# Reading a nanobody interface on holo-[acyl-carrier-protein] synthase

The target is bacterial holo-[acyl-carrier-protein] synthase: MILGVGIDIIEVARIQASYERFGERFVNRILLPEEIRYCLSHKVPAPFLAARFAAKEAISKAFGTGIGAQLGWQDMEVGRKESGEPFVILHEAGQKLLAARQARAVLVSLSHTQGHAAAVAILEGLS

The starting binder is a nanobody (VHH): QVQLVESGGGSVQAGGSLRLSCAASGRTISDFAMAWFRQAPGKERENVAVIRGDDGSTYYAESVKGRFTISRDNAKNTVYLQMNSLKPEDTAVYYCAAMELGPADFRGESFVDYWGQGTQVTVSS

In silico complex, binder last:
Amino acid sequence: MILGVGIDIIEVARIQASYERFGERFVNRILLPEEIRYCLSHKVPAPFLAARFAAKEAISKAFGTGIGAQLGWQDMEVGRKESGEPFVILHEAGQKLLAARQARAVLVSLSHTQGHAAAVAILEGLS
Amino acid sequence: QVQLVESGGGSVQAGGSLRLSCAASGRTISDFAMAWFRQAPGKERENVAVIRGDDGSTYYAESVKGRFTISRDNAKNTVYLQMNSLKPEDTAVYYCAAMELGPADFRGESFVDYWGQGTQVTVSS
């Protein structure tokens, strides 16, 4: 069953401005090492950074908590399967929150253009 | 590590004015984008105004433009929200917030590092 749904859209230019201004401090705040490595491997990282930003916002909305004390930026990781399909890895507080909600997993889909990135997240129940 | 204490809330009739203060301790407010958020009963908390520590640029929510002014006094390590022409829909708990990496163009609360405890503003018709 579906326990929650979250969606987020963000302007890529706003993410690019933050990256230009704060550099590594910004990406280290919102992403884990494998996510950073993937995003920065691209000539133009901002769309990929923005997609992960939107994904984590969407995940937090699917839980109903938002990003904060119960679920931080570093408690969520967007991985990639060999196919390129995104999937969610929850860490620390994220794992505790998943268990507290009696949820099986969080599912995500991400997309971006030059101008916008969007993500949807679904909190899937145990049956 | 950083504490934010709001003051200046209270009750006022529509059309009146209030000035909110947010005293910061632990670190200087110039290291942050400082913001005011508000939460009305039954509604989500929303950003009202932001002032950036580095260049002093400001942002205001459309619903308060022209009526509210955010300012700061670095010597007192304090941020202010001057609220004029108050309306009943401005009734809310107002929170001071500090965002180390949150410039004015990030308006949600996901980048807030430190919150105050909030101060009530009630505007009667």
């Amino acid at each position: 069953m579906i326990l929650g749904v979250g969606i987020d859209i963000i302007e890529v230019a706003r993410i690019q401005a933050s990256y230009e201004r704060f550099g590594e401090r910004f990406v280290n705040r919102i992403l884990l090492p494998e996510e950073i490595r993937y995003c920065l491997s691209h000539k133009v990282p901002a769309p990929f950074l923005a997609a992960r930003f939107a994904a984590k916002e969407a995940i937090s909305k699917a839980f109903g908590t938002g990003i904060g004390a119960q679920l931080g930026w570093q408690d969520m990781e967007v991985g990639r399967k060999e196919s390129g399909e995104p999937f969610v890895i929850l860490h620390e507080a994220g794992q505790k929150l998943l268990a507290a909600r009696q949820a099986r997993a969080v599912l995500v889909s991400l997309s971006h253009t030059q101008g916008h990135a969007a993500a949807v997240a679904i909190l899937e129940g145990l049956s | 590590q950083v504490q934010l204490v709001e003051s200046g809330g209270g009750s006022v009739q529509a059309g009146g004015s209030l000035r909110l203060s947010c005293a910061a301790s632990g670190r200087t407010i110039s290291d942050f984008a400082m913001a005011w958020f508000r939460q009305a009963p039954g509604k989500e908390r929303e950003n009202v105004a932001v002032i950036r520590g580095d260049d002093g640029s400001t942002y205001y929510a459309e619903s308060v433009k022209g009526r509210f002014t955010i300012s700061r006094d670095n010597a007192k390590n304090t941020v202010y929200l001057q609220m004029n022409s108050l309306k009943p829909e401005d009734t809310a708990v107002y929170y001071c917030a500090a965002m180390e990496l949150g410039p004015a163009d990030f308006r949600g609360e996901s980048f807030v590092d430190y919150w105050g405890q909030g101060t009530q503003v009630t505007v009667s018709s």

The site is mostly helical. It combines hydrophobic side chains, including target F22, F26, I30, F53 and W73, with charged ones, including R21, R25, R29 and E57. The nanobody meets it mainly through its CDR3 loop, while CDR2 lies beside target R21. Residues are numbered sequentially along each chain, without an antibody numbering scheme.

All structures here are predicted, and every binding outcome is computed from their interfaces rather than measured. Each variant is made from the best design so far and compared with it.

## CDR3 along the target helices

What does D105R, a charge reversal in the binder's CDR3, do to the starting design?

Prediction: The variant scores below the start. Binder D105 makes a backbone hydrogen bond with target R14, and an arginine here would bring positive charge close to that positive residue. Repulsion is plausible, but the variant has no reliable modelled placement to confirm it. D105 stays.

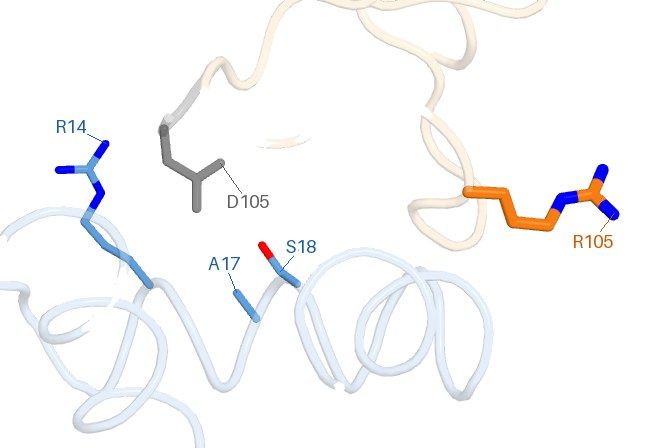
D105R laid onto the earlier design's pose, with the old side chain in gray, the new one in orange and target R14, A17 and S18 in blue. Throughout, dashed lines are the polar contacts of just the one model drawn; a bond that most other predictions lack is treated as absent in the text.

How do L101Q and D105Y fare together in CDR3?

Prediction: Computed binding goes down. Binder L101 rests against target F22, R25 and R29, and polar glutamine may suit that ring and those arginine stems less well. Tyrosine also adds bulk near target R14. The new contacts are uncertain and neither substitution can be blamed alone, so both are left behind.

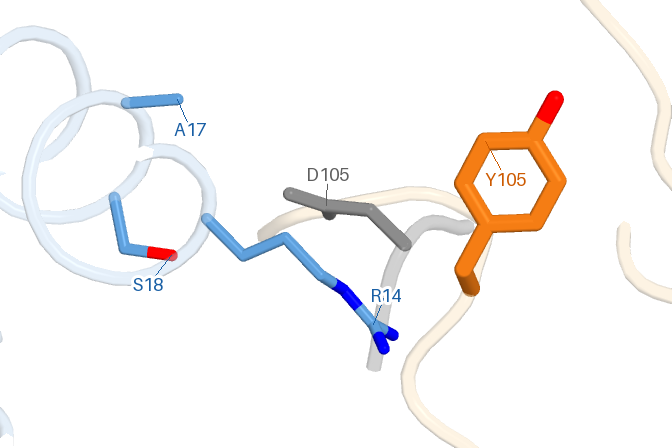
D105Y laid onto the earlier design's pose, beside target R14, A17 and S18.

What happens with F106S and S110I, further along the loop?

Prediction: This pair ranks lower than the start and is dropped. Binder F106 nestles against target I15, F26 and F53, a surface that serine is too small to cover. Binder S110 touches target I67 and W73 and makes a hydrogen bond to E57, which an isoleucine side chain cannot form. Either loss could matter, though the model does not settle how this variant sits.

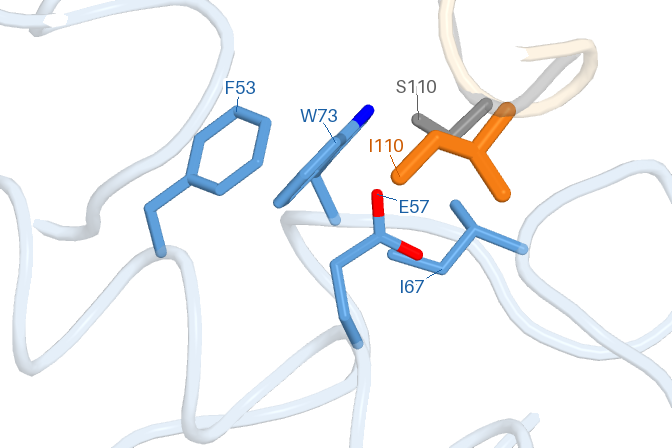
S110I superimposed on the earlier design's pose, with target F53, E57, I67 and W73.

## The edge at target R21 and F22

What is the effect of D54Y in CDR2?

Prediction: Predicted binding is reduced. Binder D54 forms a salt bridge with target R21, and neutral tyrosine gives up that charge pairing. This may explain the drop, but no dependable arrangement emerges for the new ring. The start remains the best design so far.

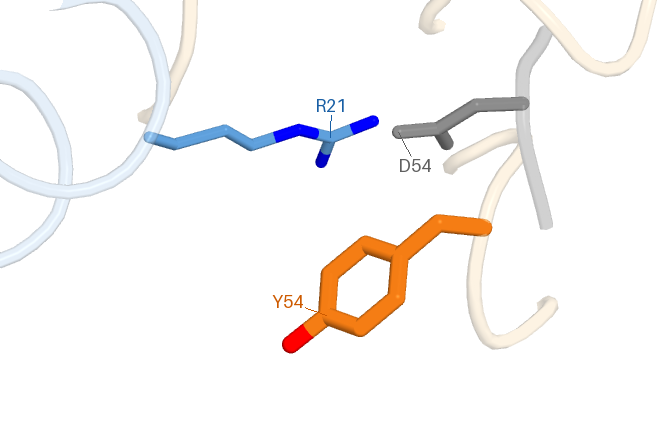
D54Y next to target R21.

How does D54Y fare when combined with G102D in CDR3?

Prediction: The combination scores above the start and becomes the best design so far. Binder Y54 lies against target R21 in place of the salt bridge. Binder G102 had no consistent contact, whereas D102 leans on target F22. An unfavorable approach between binder R52 and target R21, both positive, also disappears.

Since D54Y alone ranks lower, G102D makes the difference when tyrosine is present, perhaps by adding contact and restraining a flexible loop. Its effect without Y54 is untested. Both substitutions carry forward.

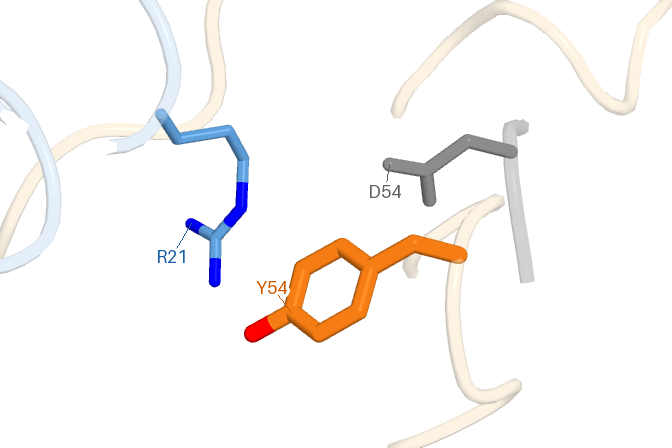
D54Y in the paired variant, with target R21.

## CDR3 around target F22, F26 and R29

What follows from D113N, near the end of CDR3?

Prediction: Computed binding goes down sharply. Binder D113 forms a salt bridge with target R29. Asparagine has nearly the same shape but no charge, which suggests that the charge is what counts, although the variant's own contacts cannot be assigned. D113 is kept.

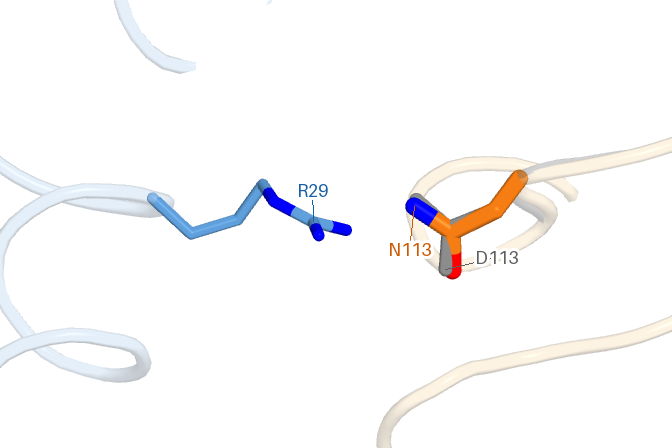
D113N laid onto the earlier design's pose, facing target R29.

How does the design respond to P103Y, in the middle of CDR3?

Prediction: It ranks lower. Binder P103 sits against target F26, and its ring restricts the loop's backbone. Tyrosine offers an aromatic surface, but it needs more room and removes that restraint. With no trustworthy structure for the variant, either explanation remains possible. Proline stays.

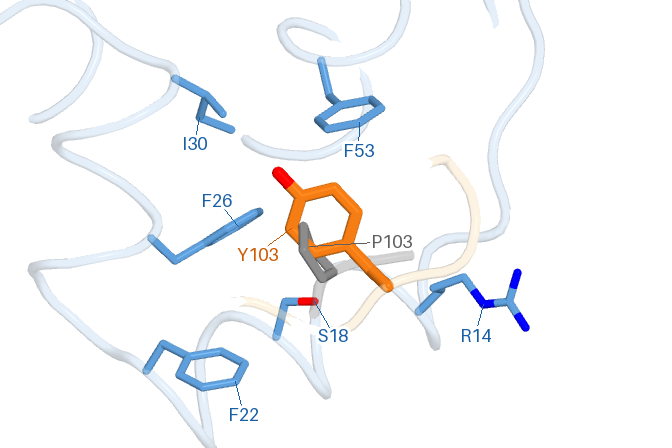
P103Y among target R14, S18, F22, F26, I30 and F53.

What about D102T, one position earlier?

Prediction: The variant scores far below the best design so far and is discarded. Binder D102 contacts target F22, while the position of threonine is unresolved. That contact does not explain so large a drop. Threonine is neutral and branches next to the backbone, so a change in charge or loop shape may be responsible.

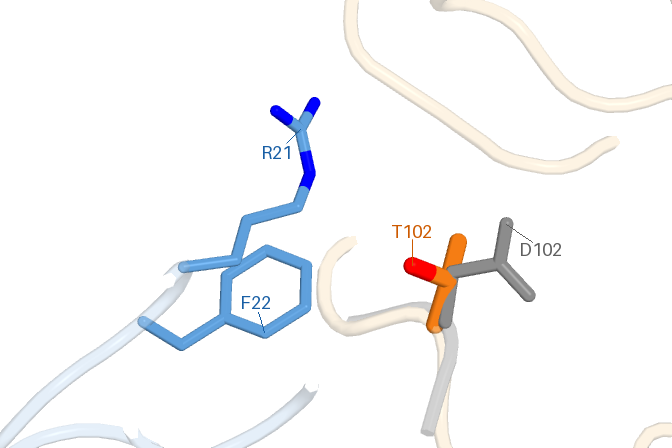
D102T beside target R21 and F22.

Where does P103L place the design?

Prediction: Predicted binding is greatly reduced. Leucine is hydrophobic and could in principle replace proline against target F26, yet the model finds no convincing fit. Taken with P103Y, this suggests that a greasy side chain is not enough and that proline's backbone geometry matters. The substitution is not kept.

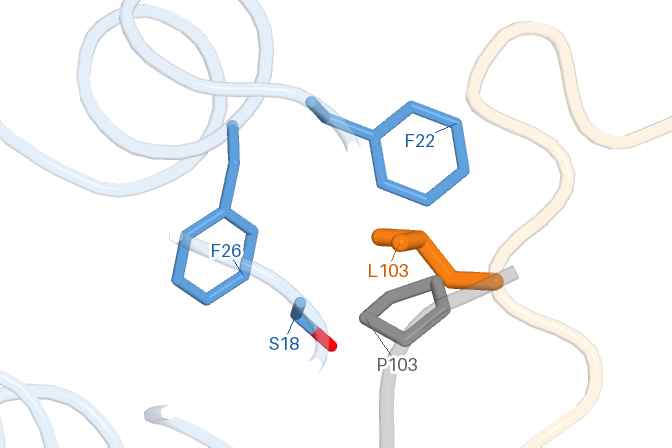
P103L with target S18, F22 and F26.

What does shortening a CDR3 side chain with L101V do?

Prediction: Computed binding goes up, making this the best design so far. Binder V101 keeps leucine's contacts with target F22, R25 and R29 and adds F26. Elsewhere, binder A104 comes against target F53, while binder F111 leaves F53 and recovers the backbone hydrogen bond to target R29 that it had at the start.

A smaller residue can touch more of a target if it lets the loop settle differently, and these shifts suggest that valine does so. V101 carries forward with Y54 and D102.

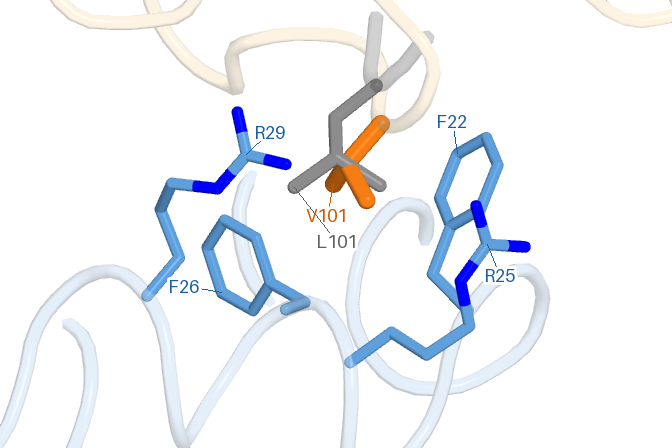
L101V against target F22, R25, F26 and R29.

How does D113P fare in this updated loop?

Prediction: It ranks far lower, and D113 remains. Proline cannot preserve the salt bridge to target R29 and may also distort the backbone, though the resulting geometry is unclear. Asparagine and proline are very different replacements, so their shared loss of negative charge is the simplest explanation for both outcomes.

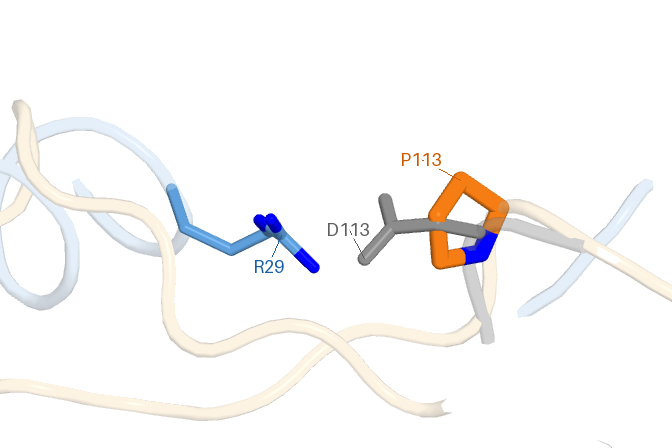
D113P superimposed on the earlier design's pose, near target R29.

What happens when P103A puts a small side chain in the middle of CDR3?

Prediction: Computed binding goes down steeply. In the best design so far, binder P103 only grazes target S18, so direct contact explains little, and the alanine variant cannot be placed reliably. Excess bulk is an unlikely problem for alanine. Because small, aliphatic and aromatic replacements all score below proline, it probably serves to shape the loop. P103 is retained.

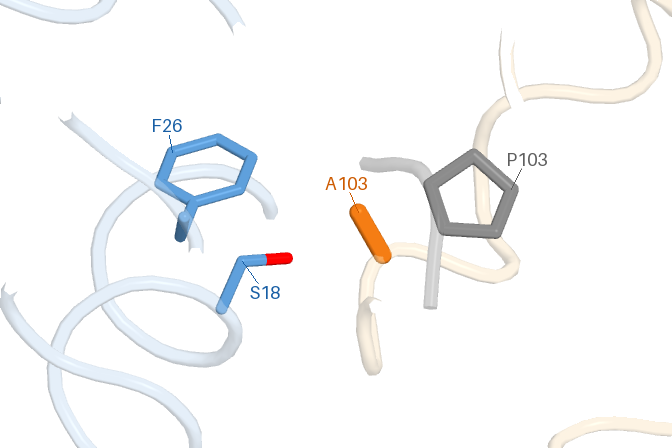
P103A laid onto the earlier design's pose, with target S18 and F26.

## The binder's aromatic side chains

What does exchanging one ring for another with Y54H do in CDR2?

Prediction: Predicted binding is essentially unchanged. Binder Y54 touches target R21 and F22 at this stage, while the smaller H54 reaches only R21. The F22 contact therefore seems to add little from this position. The best design so far keeps tyrosine.

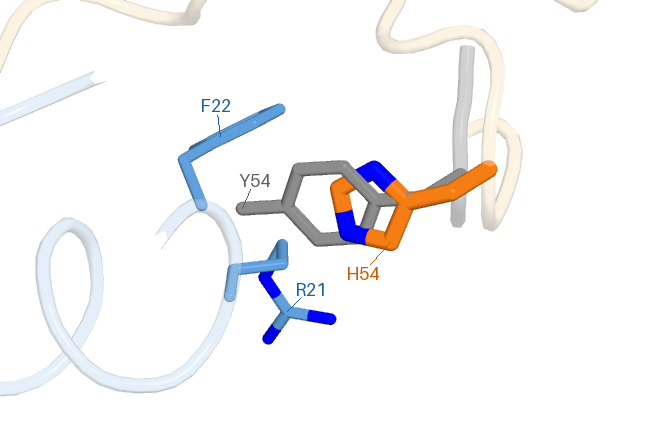
Y54H beside target R21 and F22.

And what does F111I do in CDR3?

Prediction: The variant scores far below the best design so far. Binder F111 fits among target F26, R29, I30 and W73 and makes a backbone hydrogen bond with R29. Isoleucine is also hydrophobic, but its shorter, branched shape probably cannot span the surface that a flat ring covers. Its own contacts remain undetermined, and F111 stays.

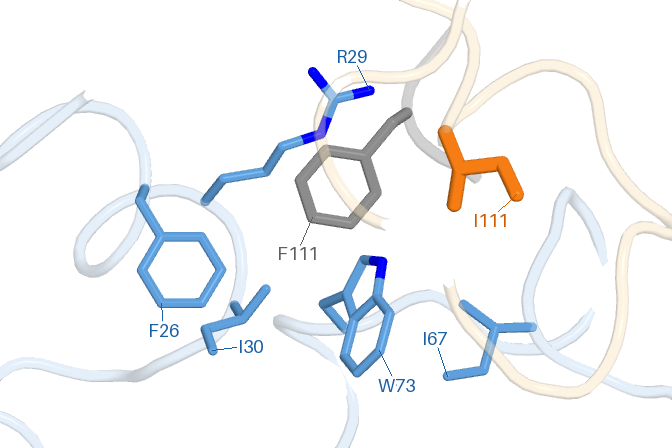
F111I among target F26, R29, I30, I67 and W73.

## The middle of CDR3

How does D105R fare in the design that now carries Y54, V101 and D102?

Prediction: Predicted binding is improved, and the substitution is kept. Binder D105 has different neighbors than it had at the start: it touches target F53 and lies near target D8 and E57, which share its negative charge. R105 forms salt bridges with D8 and E57, donates a hydrogen bond to the backbone of target I9, and lies along I10 and F53.

The same substitution ranks lower in the starting design, where this position faces target R14. The intervening substitutions appear to have moved it into acidic surroundings, where arginine turns repulsion into attraction.

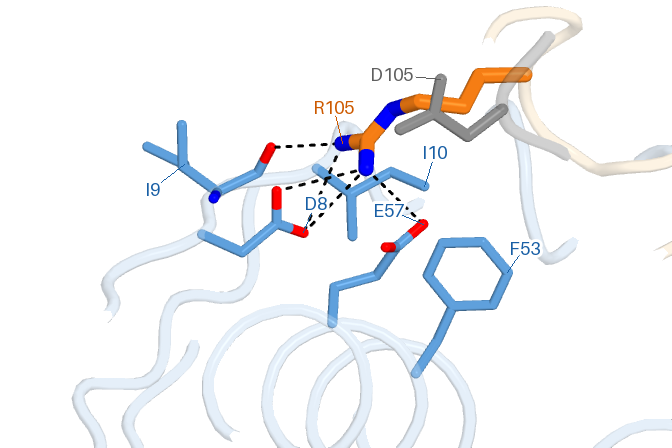
D105R with target D8, I9, I10, F53 and E57.

## The whole interface

The best design overall carries D54Y, L101V, G102D and D105R. It ranks far higher than the start, and its interface is modelled with confidence.

Its sequence is: QVQLVESGGGSVQAGGSLRLSCAASGRTISDFAMAWFRQAPGKERENVAVIRGYDGSTYYAESVKGRFTISRDNAKNTVYLQMNSLKPEDTAVYYCAAMEVDPARFRGESFVDYWGQGTQVTVSS

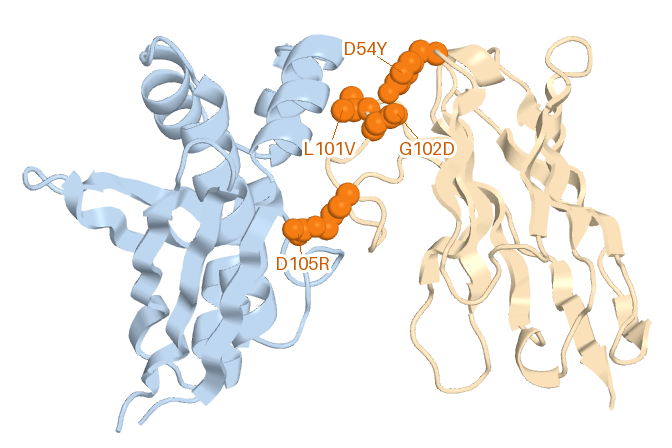
The final complex, with the target in pale blue, the binder in pale orange and the side chains that differ from the start as orange spheres.

The predictions favor a CDR3 that covers the target's hydrophobic surface with side chains of the proper shape. Binder position 111 prefers phenylalanine to isoleucine against target F26, I30 and W73, and position 101 prefers compact valine to leucine against F22 and F26. Binder S110 adds contact with target I67 and a hydrogen bond to W73, though it is never tested alone. In CDR2, either tyrosine or histidine serves at position 54 beside target R21 once D102 is present.

Around that core, the predictions favor complementary charge: binder D113 opposite target R29, E100 opposite R25, and R105 opposite D8 and E57, with binder R107 also pairing with D8. Of these, positions 113 and 105 have support from individual substitutions. Binder D102 and P103 are favored too, probably because they set the loop's shape.

The changes to avoid, by these predictions, are removing the charge at 113, losing the ring at 111, replacing proline at 103 and putting threonine at 102. Arginine at 105 is favored only in the design whose loop presents it to the target's acidic residues, so a charge should be chosen for the neighbors it has in the current design.